# A helical minibinder against a halobacterial TATA-box-binding protein

The target is the TATA-box-binding protein of Halobacteria, or possibly one domain of it, and the binder is a 63-residue miniprotein.

Target: MTDVELANIVGILDFHRELNLEAVAELLESSSVVSEVNYSPEENHWLQTRFRFNEGSKYVAFYRSGTCALVGCSSFEQLNQLVELVENAMEPVIRDTPSLDIKNLVCVGELSQKLNLTHLAIAAGLEHVEYEPEQFPGLIYRGNESDPVFLVFASGKVVITGATSRKEANQSFQDFTEKLVELGLRD

Starting design: SEEAKELIKKVIDWAERKGFPENIAQSLLLGVGFYVADQTDDPEEIEEAADLVDKAVMEALRR

Backbone model:
């Protein structure tokens, strides 16, 4: 019925060099666009930061291997803006142009009806489903190895992952919706 | 947002026990935020849950 919405992009920005995280922490503590810097090397191997972004902030984690993780952007426009902020703040340590790799594209769709997840698990076949409601209230559905993965909630909210674009995610969601009708799980 | 923290811990444990691929584990963590948003009308609780989830995804990435 409705198109899926892009909800979260997990990106990795690669600086192509190892990073001294203590030096990066000192650099970023002086930056006007960085609101938090947390480095506890006795407890973990990464540097956690928050970058000021619009009316809030975004987490950015830096690793000694020379990458940083960017989580929470809901559009590629937002992600590219955040990358620019990170690159500007990190300019003194950049030797080669950083490259961005998209690790996960997460979309959300709505079925507009509630679902019986136990019935779905049985009808779809247990080899296609992971459902342990005592651990997590959602059901994982995967049709084929190469297909996007669906996380299905009883509310009718569906999370789609593994697609390479919002358009692909939307098509996969429509196909999944038709599958549910064929299985008698949806009107 | 103690419910979100509890679910995040359960999801991490479940993903490790089942050996879920990284993208599935990330999607489960992000799913906690959506689940909490369906359970409350409080915008601060929704934002806090989303923030906790984004942090958990960031921490789960191995680099």
């Amino acid at each position: 019925m409705t198109d899926v919405e892009l909800a979260n992009i997990v990106g990795i920005l690669d600086f192509h060099r190892e990073l001294n995280l203590e030096a990066v922490a000192e650099l970023l503590e002086s930056s006007s666009v960085v609101s938090e810097v947390n480095y506890s090397p006795e407890e973990n191997h990464w540097l956690q930061t928050r970058f000021r972004f619009n009316e809030g902030s975004k987490y950015v984690a830096f690793y000694r291997s020379g990458t940083c993780a960017l989580v929470g952007c809901s559009s590629f426009e937002q992600l590219n803006q955040l990358v620019e902020l990170v690159e500007n703040a990190m300019e003194p340590v950049i030797r080669d142009t950083p490259s961005l790799d998209i690790k996960n594209l997460v979309c959300v769709g709505e079925l507009s009806q509630k679902l019986n997840l136990t019935h779905l698990a049985i009808a779809a076949g247990l080899e296609h489903v992971e459902y342990e409601p005592e651990q997590f209230p959602g059901l994982i559905y995967r049709g084929n190895e190469s297909d996007p993965v669906f996380l299905v909630f009883a509310s009718g909210k569906v999370v789609i992952t593994g697609a390479t674009s919002r358009k692909e995610a939307n098509q996969s969601f429509q196909d999944f919706t038709e599958k549910l009708v064929e299985l008698g799980l949806r009107d | 947002s103690e419910e979100a923290k509890e679910l995040i811990k359960k999801v991490i444990d479940w993903a490790e026990r089942k050996g879920f691929p990284e993208n599935i584990a990330q999607s489960l963590l992000l799913g906690v935020g959506f689940y909490v948003a369906d359970q409350t009308d409080d915008p601060e609780e929704i934002e806090e849950a989303a923030d906790l989830v984004d942090k958990a995804v960031m921490e789960a990435l191995r680099r």

The binder lays three helices across the target's strands and adjoining loops. Helix 1 meets the target loop carrying E132, Q135 and F136. Helix 2 runs over target N104, V106, L151 and T161, while helix 3 rests on target Y59, A61 and V71. All structures here are computed, and every effect on binding is a prediction drawn from them, not a measurement.

Each mutant is built on and compared with the current lead, initially the starting design. Mutations always refer to the binder.

## Contacts with the target's F136 loop and Y59 strand

The first mutant combines L7S and W14F. L7 grazes target Q135 and P137, while W14 hydrogen-bonds to target E132 and packs against E132, Q135, F136 and I140. Given these mutations, the model expects greatly diminished binding, and it finds no reliable placement for the binder. Phenylalanine lacks the indole's hydrogen-bond donor and serine removes nonpolar bulk, so either could unsettle helix 1.

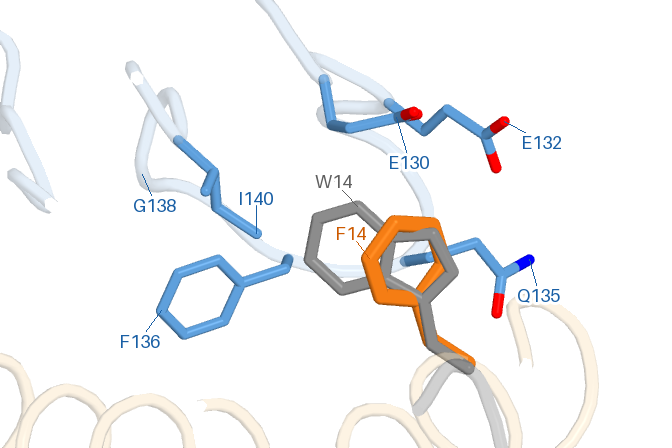
W14F beside target E132, Q135, F136 and I140, with the old side chain gray, the new one orange and target residues blue. Here and below, any dashes link polar atoms that lie close in one sampled model; the text goes by what most predictions agree on, which may be fewer bonds.

Y35K replaces a ring lying on target P137 and F153, and the accompanying D54H replaces an aspartate that hydrogen-bonds to target N8 and touches V71. The predicted hold is far looser, with no dependable bound structure. Lysine probably suits the nonpolar patch poorly, and histidine may not reproduce the aspartate's hydrogen bond.

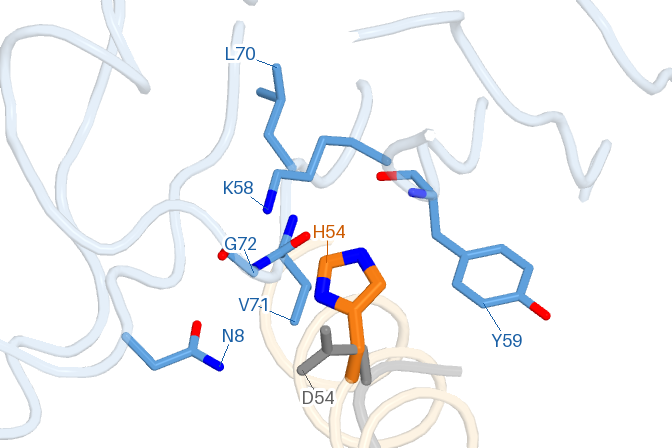
D54H, laid onto the earlier design's pose, near target N8, Y59 and V71.

Next come S27A and M58F. S27 hydrogen-bonds to target T161, and M58 lies across target Q48, Y59, V60 and A61. With both swapped in, the design is predicted to be a much weaker binder. A27 still touches T161, without the hydrogen bond. F58 shifts toward target A69 and V71, and binder R63 loses its packing on target I12 and Y63. The rigid ring may displace the end of helix 3, though its effect is not isolated.

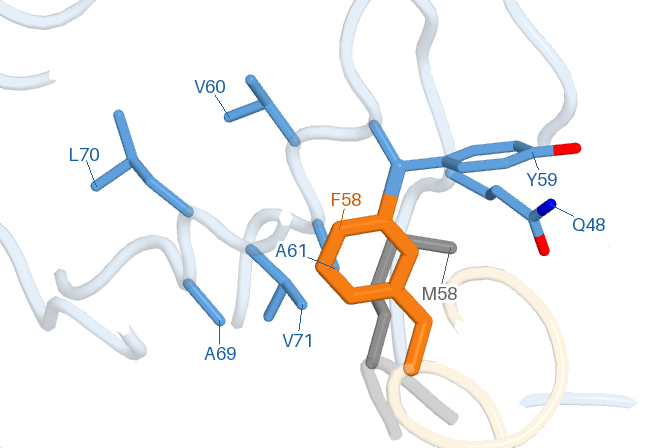
M58F among target Q48, Y59, A61, A69 and V71.

D54F, K55E and M58L all fall in helix 3, where D54 bonds to target N8, K55 leans on target Y59 and M58 covers target Q48 and A61. The model expects binding to be sharply diminished. F54 packs on target Y59, V60, A61 and V71 but gives up the N8 bond, E55 leaves Y59, and L58 meets target W46, A61 and Y63. Binder Q26 and S27 also lose hydrogen bonds, suggesting that the whole binder shifts.

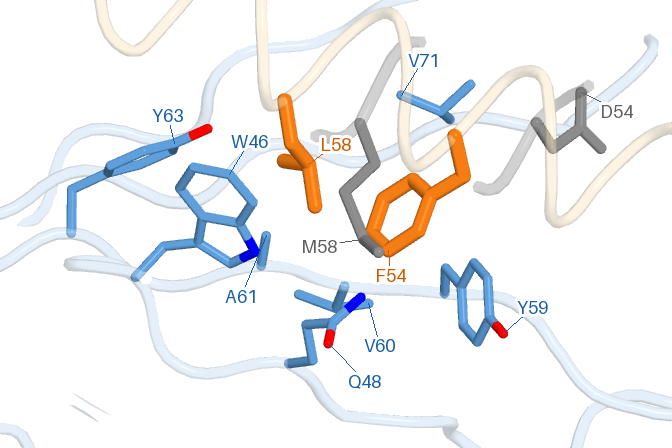
M58L and D54F against target W46, Y59, A61, Y63 and V71.

The following mutant carries K10P, G31N and E59R. K10 brushes target E134 and Q135, G31 sits just off target F136, L151 and F153, and E59 rests on target W46. The computed hold is much looser, and no convincing complex emerges. Proline may disrupt helix 1, and asparagine would bring a polar group into a tight nonpolar space.

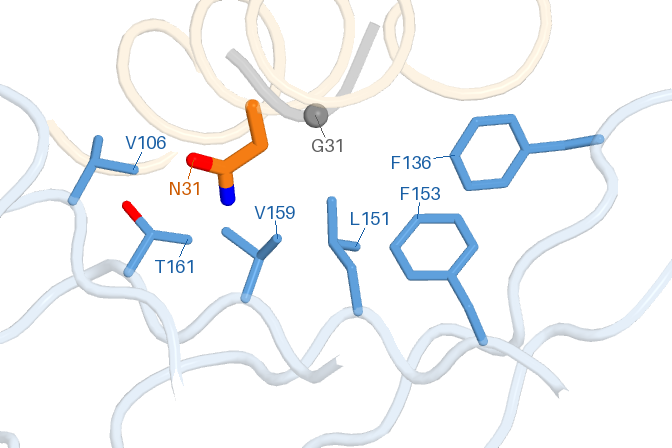
G31N facing target F136, L151, F153 and V159.

## Helix 1 and neighboring contacts

V11T alters a single residue that packs on target F136. The result is a stronger predicted binder, which becomes the current lead. Threonine has nearly valine's shape and keeps the contact, while binder L7 settles onto target P137 and binder S27 gains a hydrogen bond to target N104. A small adjustment in seating may be responsible, since no bond from the new hydroxyl to the target appears.

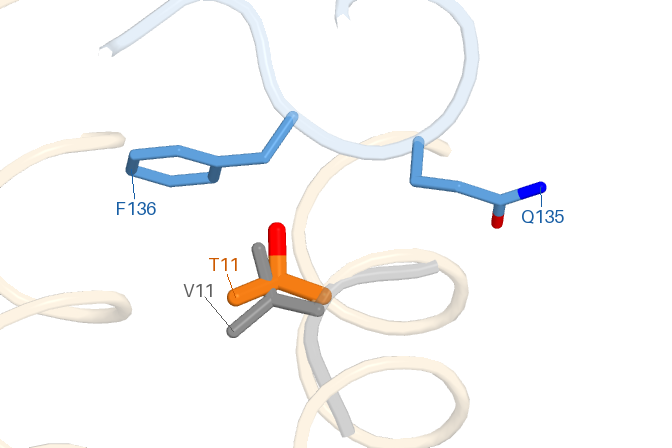
V11T next to target Q135 and F136.

F34L is paired with V57I. F34 spans target A7, V108, K157 and V159, and V57 touches target V71. The model expects improved binding, and both mutations are carried forward. L34 retains only V108, I57 stays on V71, and binder D38 now packs against target K157, although the new S27 bond disappears. Leucine may let helix 2 sit more comfortably, or isoleucine may fill its space better; the pair is not separated.

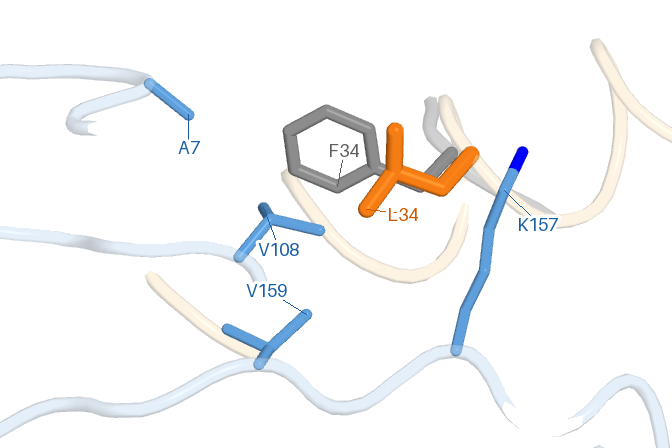
F34L beside target A7, V108, K157 and V159.

L7V shortens the leucine that now rests on target P137. The predicted hold becomes far looser. Valine scarcely reaches the proline, binder V32 moves from target F136 to P137, and binder D38 loses its hydrogen bond to target S155. Leucine's reach probably helps position the binder on this loop, which would also fit the mutant containing L7S.

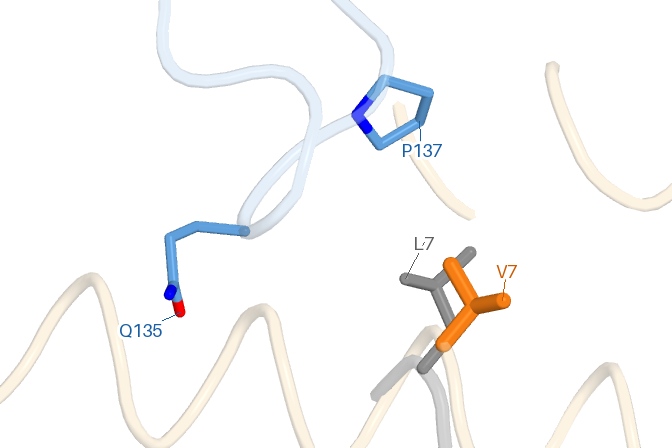
L7V near target Q135 and P137.

T11I, N23H and G31F are introduced together. T11 touches target F136, N23 packs on target N104 and bonds to it through the backbone, and G31 lies close to target F153 and V159. The design ends up a far weaker binder in the model, without a trustworthy pose. All three side chains grow, so crowding is plausible. As with asparagine, position 31 may have no room for phenylalanine.

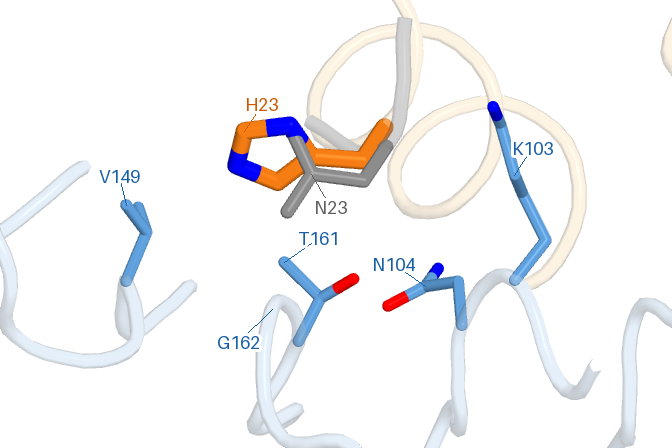
N23H beside target K103, N104, V149 and T161.

The next mutant has L7M, R17K and K18Q. L7 packs on target P137, R17 hydrogen-bonds to target Q135, and K18 forms salt bridges with target E130 and E132. The model expects diminished binding. M7 keeps the proline contact, but K17 finds no stable partner and Q18 only skims the glutamates. Losing the hydrogen bond and the positive charge at this acidic edge is the likely cost.

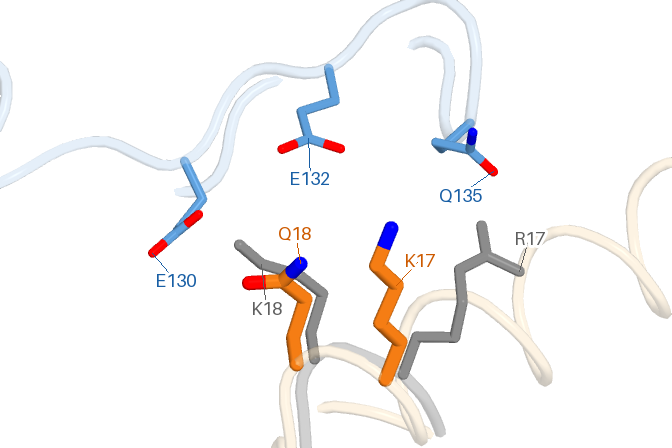
K18Q and R17K opposite target E130, E132 and Q135.

## Helix 2, helix 3 and their flanking loops

N23S and K55E change residues that pack on target N104 and Y59, respectively. The predicted hold is looser. S23 preserves the backbone hydrogen bond but not the packing, E55 makes only glancing contact, and binder D51 loses a hydrogen bond to target Y59. Both shorter side chains seem to cover less of the target, and E55 withdraws from Y59 much as it did before.

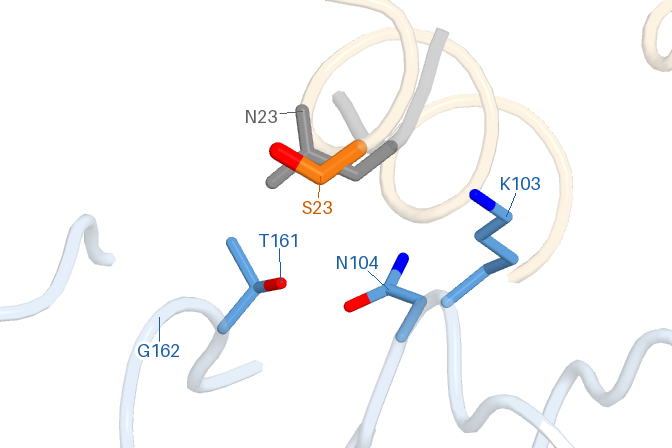
N23S near target K103, N104 and T161.

L61R replaces a leucine in the binder's tail that rests on target V10. This makes a weaker predicted binder. R61 packs on target I12 and Y63 and hydrogen-bonds to target T67, while binder R63 loses I12. The new contacts apparently fail to repay the loss of nonpolar packing on V10, and the two arginines may compete for one surface.

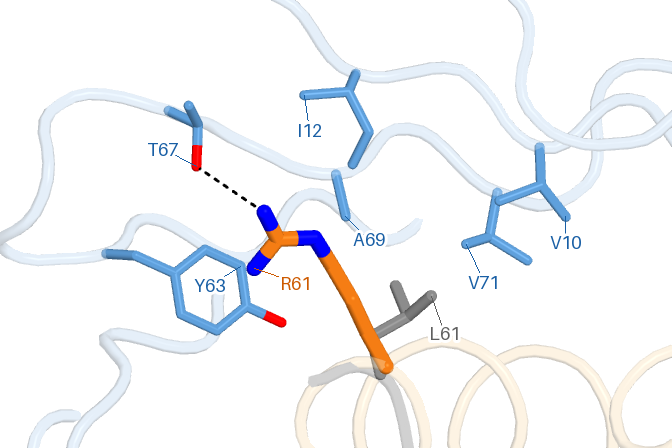
L61R among target V10, I12, Y63 and T67.

L28M and M58L exchange two nonpolar side chains. L28 contacts target F136, I140 and L151, and M58 contacts target Q48, Y59 and A61. The model expects essentially unaltered binding, so the current lead stays. M28 keeps the same partners, and L58 trades Q48 for target A69 and V71. Both sites seem to accept either side chain, unless opposing effects cancel.

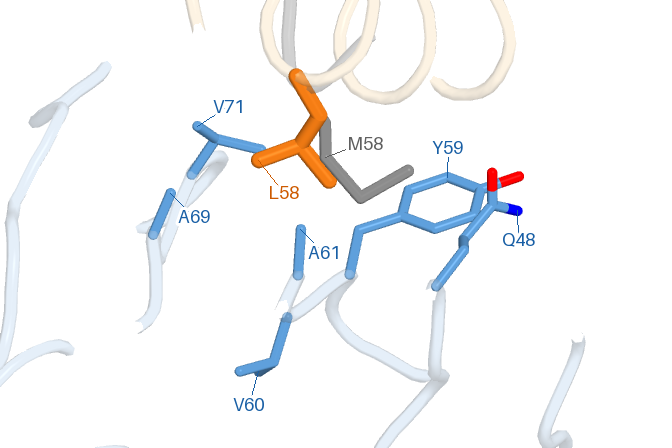
M58L against target Y59, A61, A69 and V71.

G31L, M58Q and R63Q follow. G31 lies near target F153 and V159, M58 covers target Q48, Y59 and A61, and R63 packs on target I12 and Y63, close to the like charge of target K103. The computed hold is far looser, with no credible binding mode. Leucine may again overfill position 31, and glutamine brings polarity to a largely nonpolar site at 58.

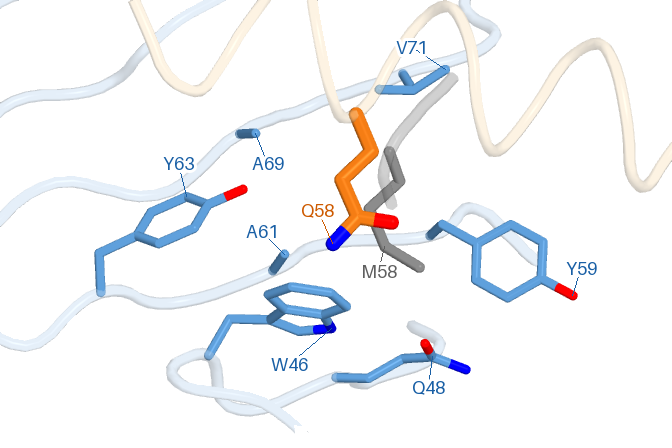
M58Q, laid onto the earlier design's pose, near target Q48, Y59, A61 and V71.

F20Y, S27A and L28M are combined next. F20 packs on target E130 and I140, S27 hydrogen-bonds to target T161, and L28 sits on target F136, I140 and L151. The design ends up a stronger predicted binder and takes the lead. Y20 adds a hydrogen bond to E130, A27 packs on L151 as well as T161, and M28 keeps leucine's partners. These gains may outweigh the loss of the serine's bond and of the bonds from binder W14 and K18 to target E132, but no single mutation can be credited.

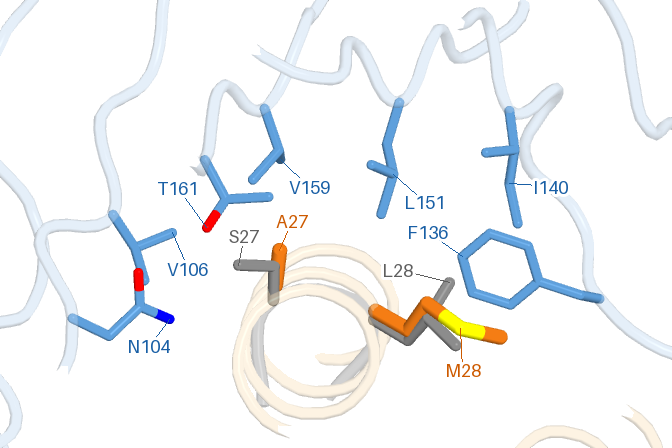
S27A and L28M facing target F136, I140, L151 and T161.

## The assembled interface

The best design carries V11T, F20Y, S27A, L28M, F34L and V57I. It is predicted to bind far better than the starting design, with a confidently modeled interface.

Final design: SEEAKELIKKTIDWAERKGYPENIAQAMLLGVGLYVADQTDDPEEIEEAADLVDKAIMEALRR

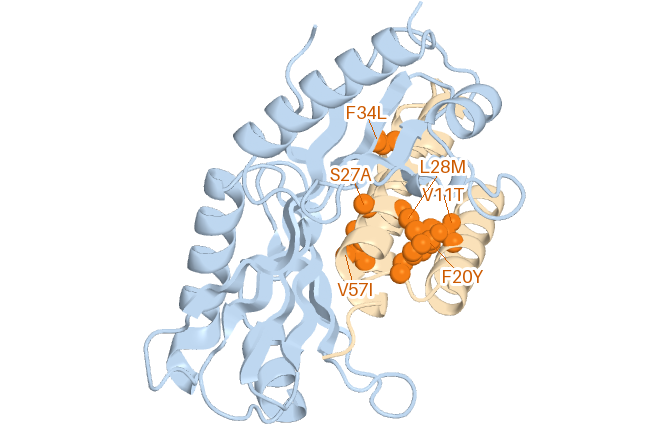
The final complex, with the target pale blue, the binder pale orange and side chains that differ from the start as orange spheres.

The predictions favor a closely fitted nonpolar center. Binder A27, M28, V32, L34 and Y35 cover target F136, P137, I140, L151, F153 and V108. Position 31 is best left as glycine, since every mutant with a side chain there loses its modeled pose, though always alongside other mutations. On the target's F136 loop, the clearest preferences are threonine over valine at binder position 11 and leucine over valine at 7, with W14 retained beside them.

At the edges, the predictions favor polar partners: binder K18 and Y20 for target E130, R17 for target Q135, N23 and Q26 for target N104, and D38 for target K157. Helix 3 fares best with D54 bonded to target N8, K55 on target Y59, I57 on target V71, and methionine or perhaps leucine at 58. The models argue against arginine in place of L61 and, less directly, against glutamate at 55, aromatic rings at 54 or 58, and removing the positive charge that faces the target's glutamates.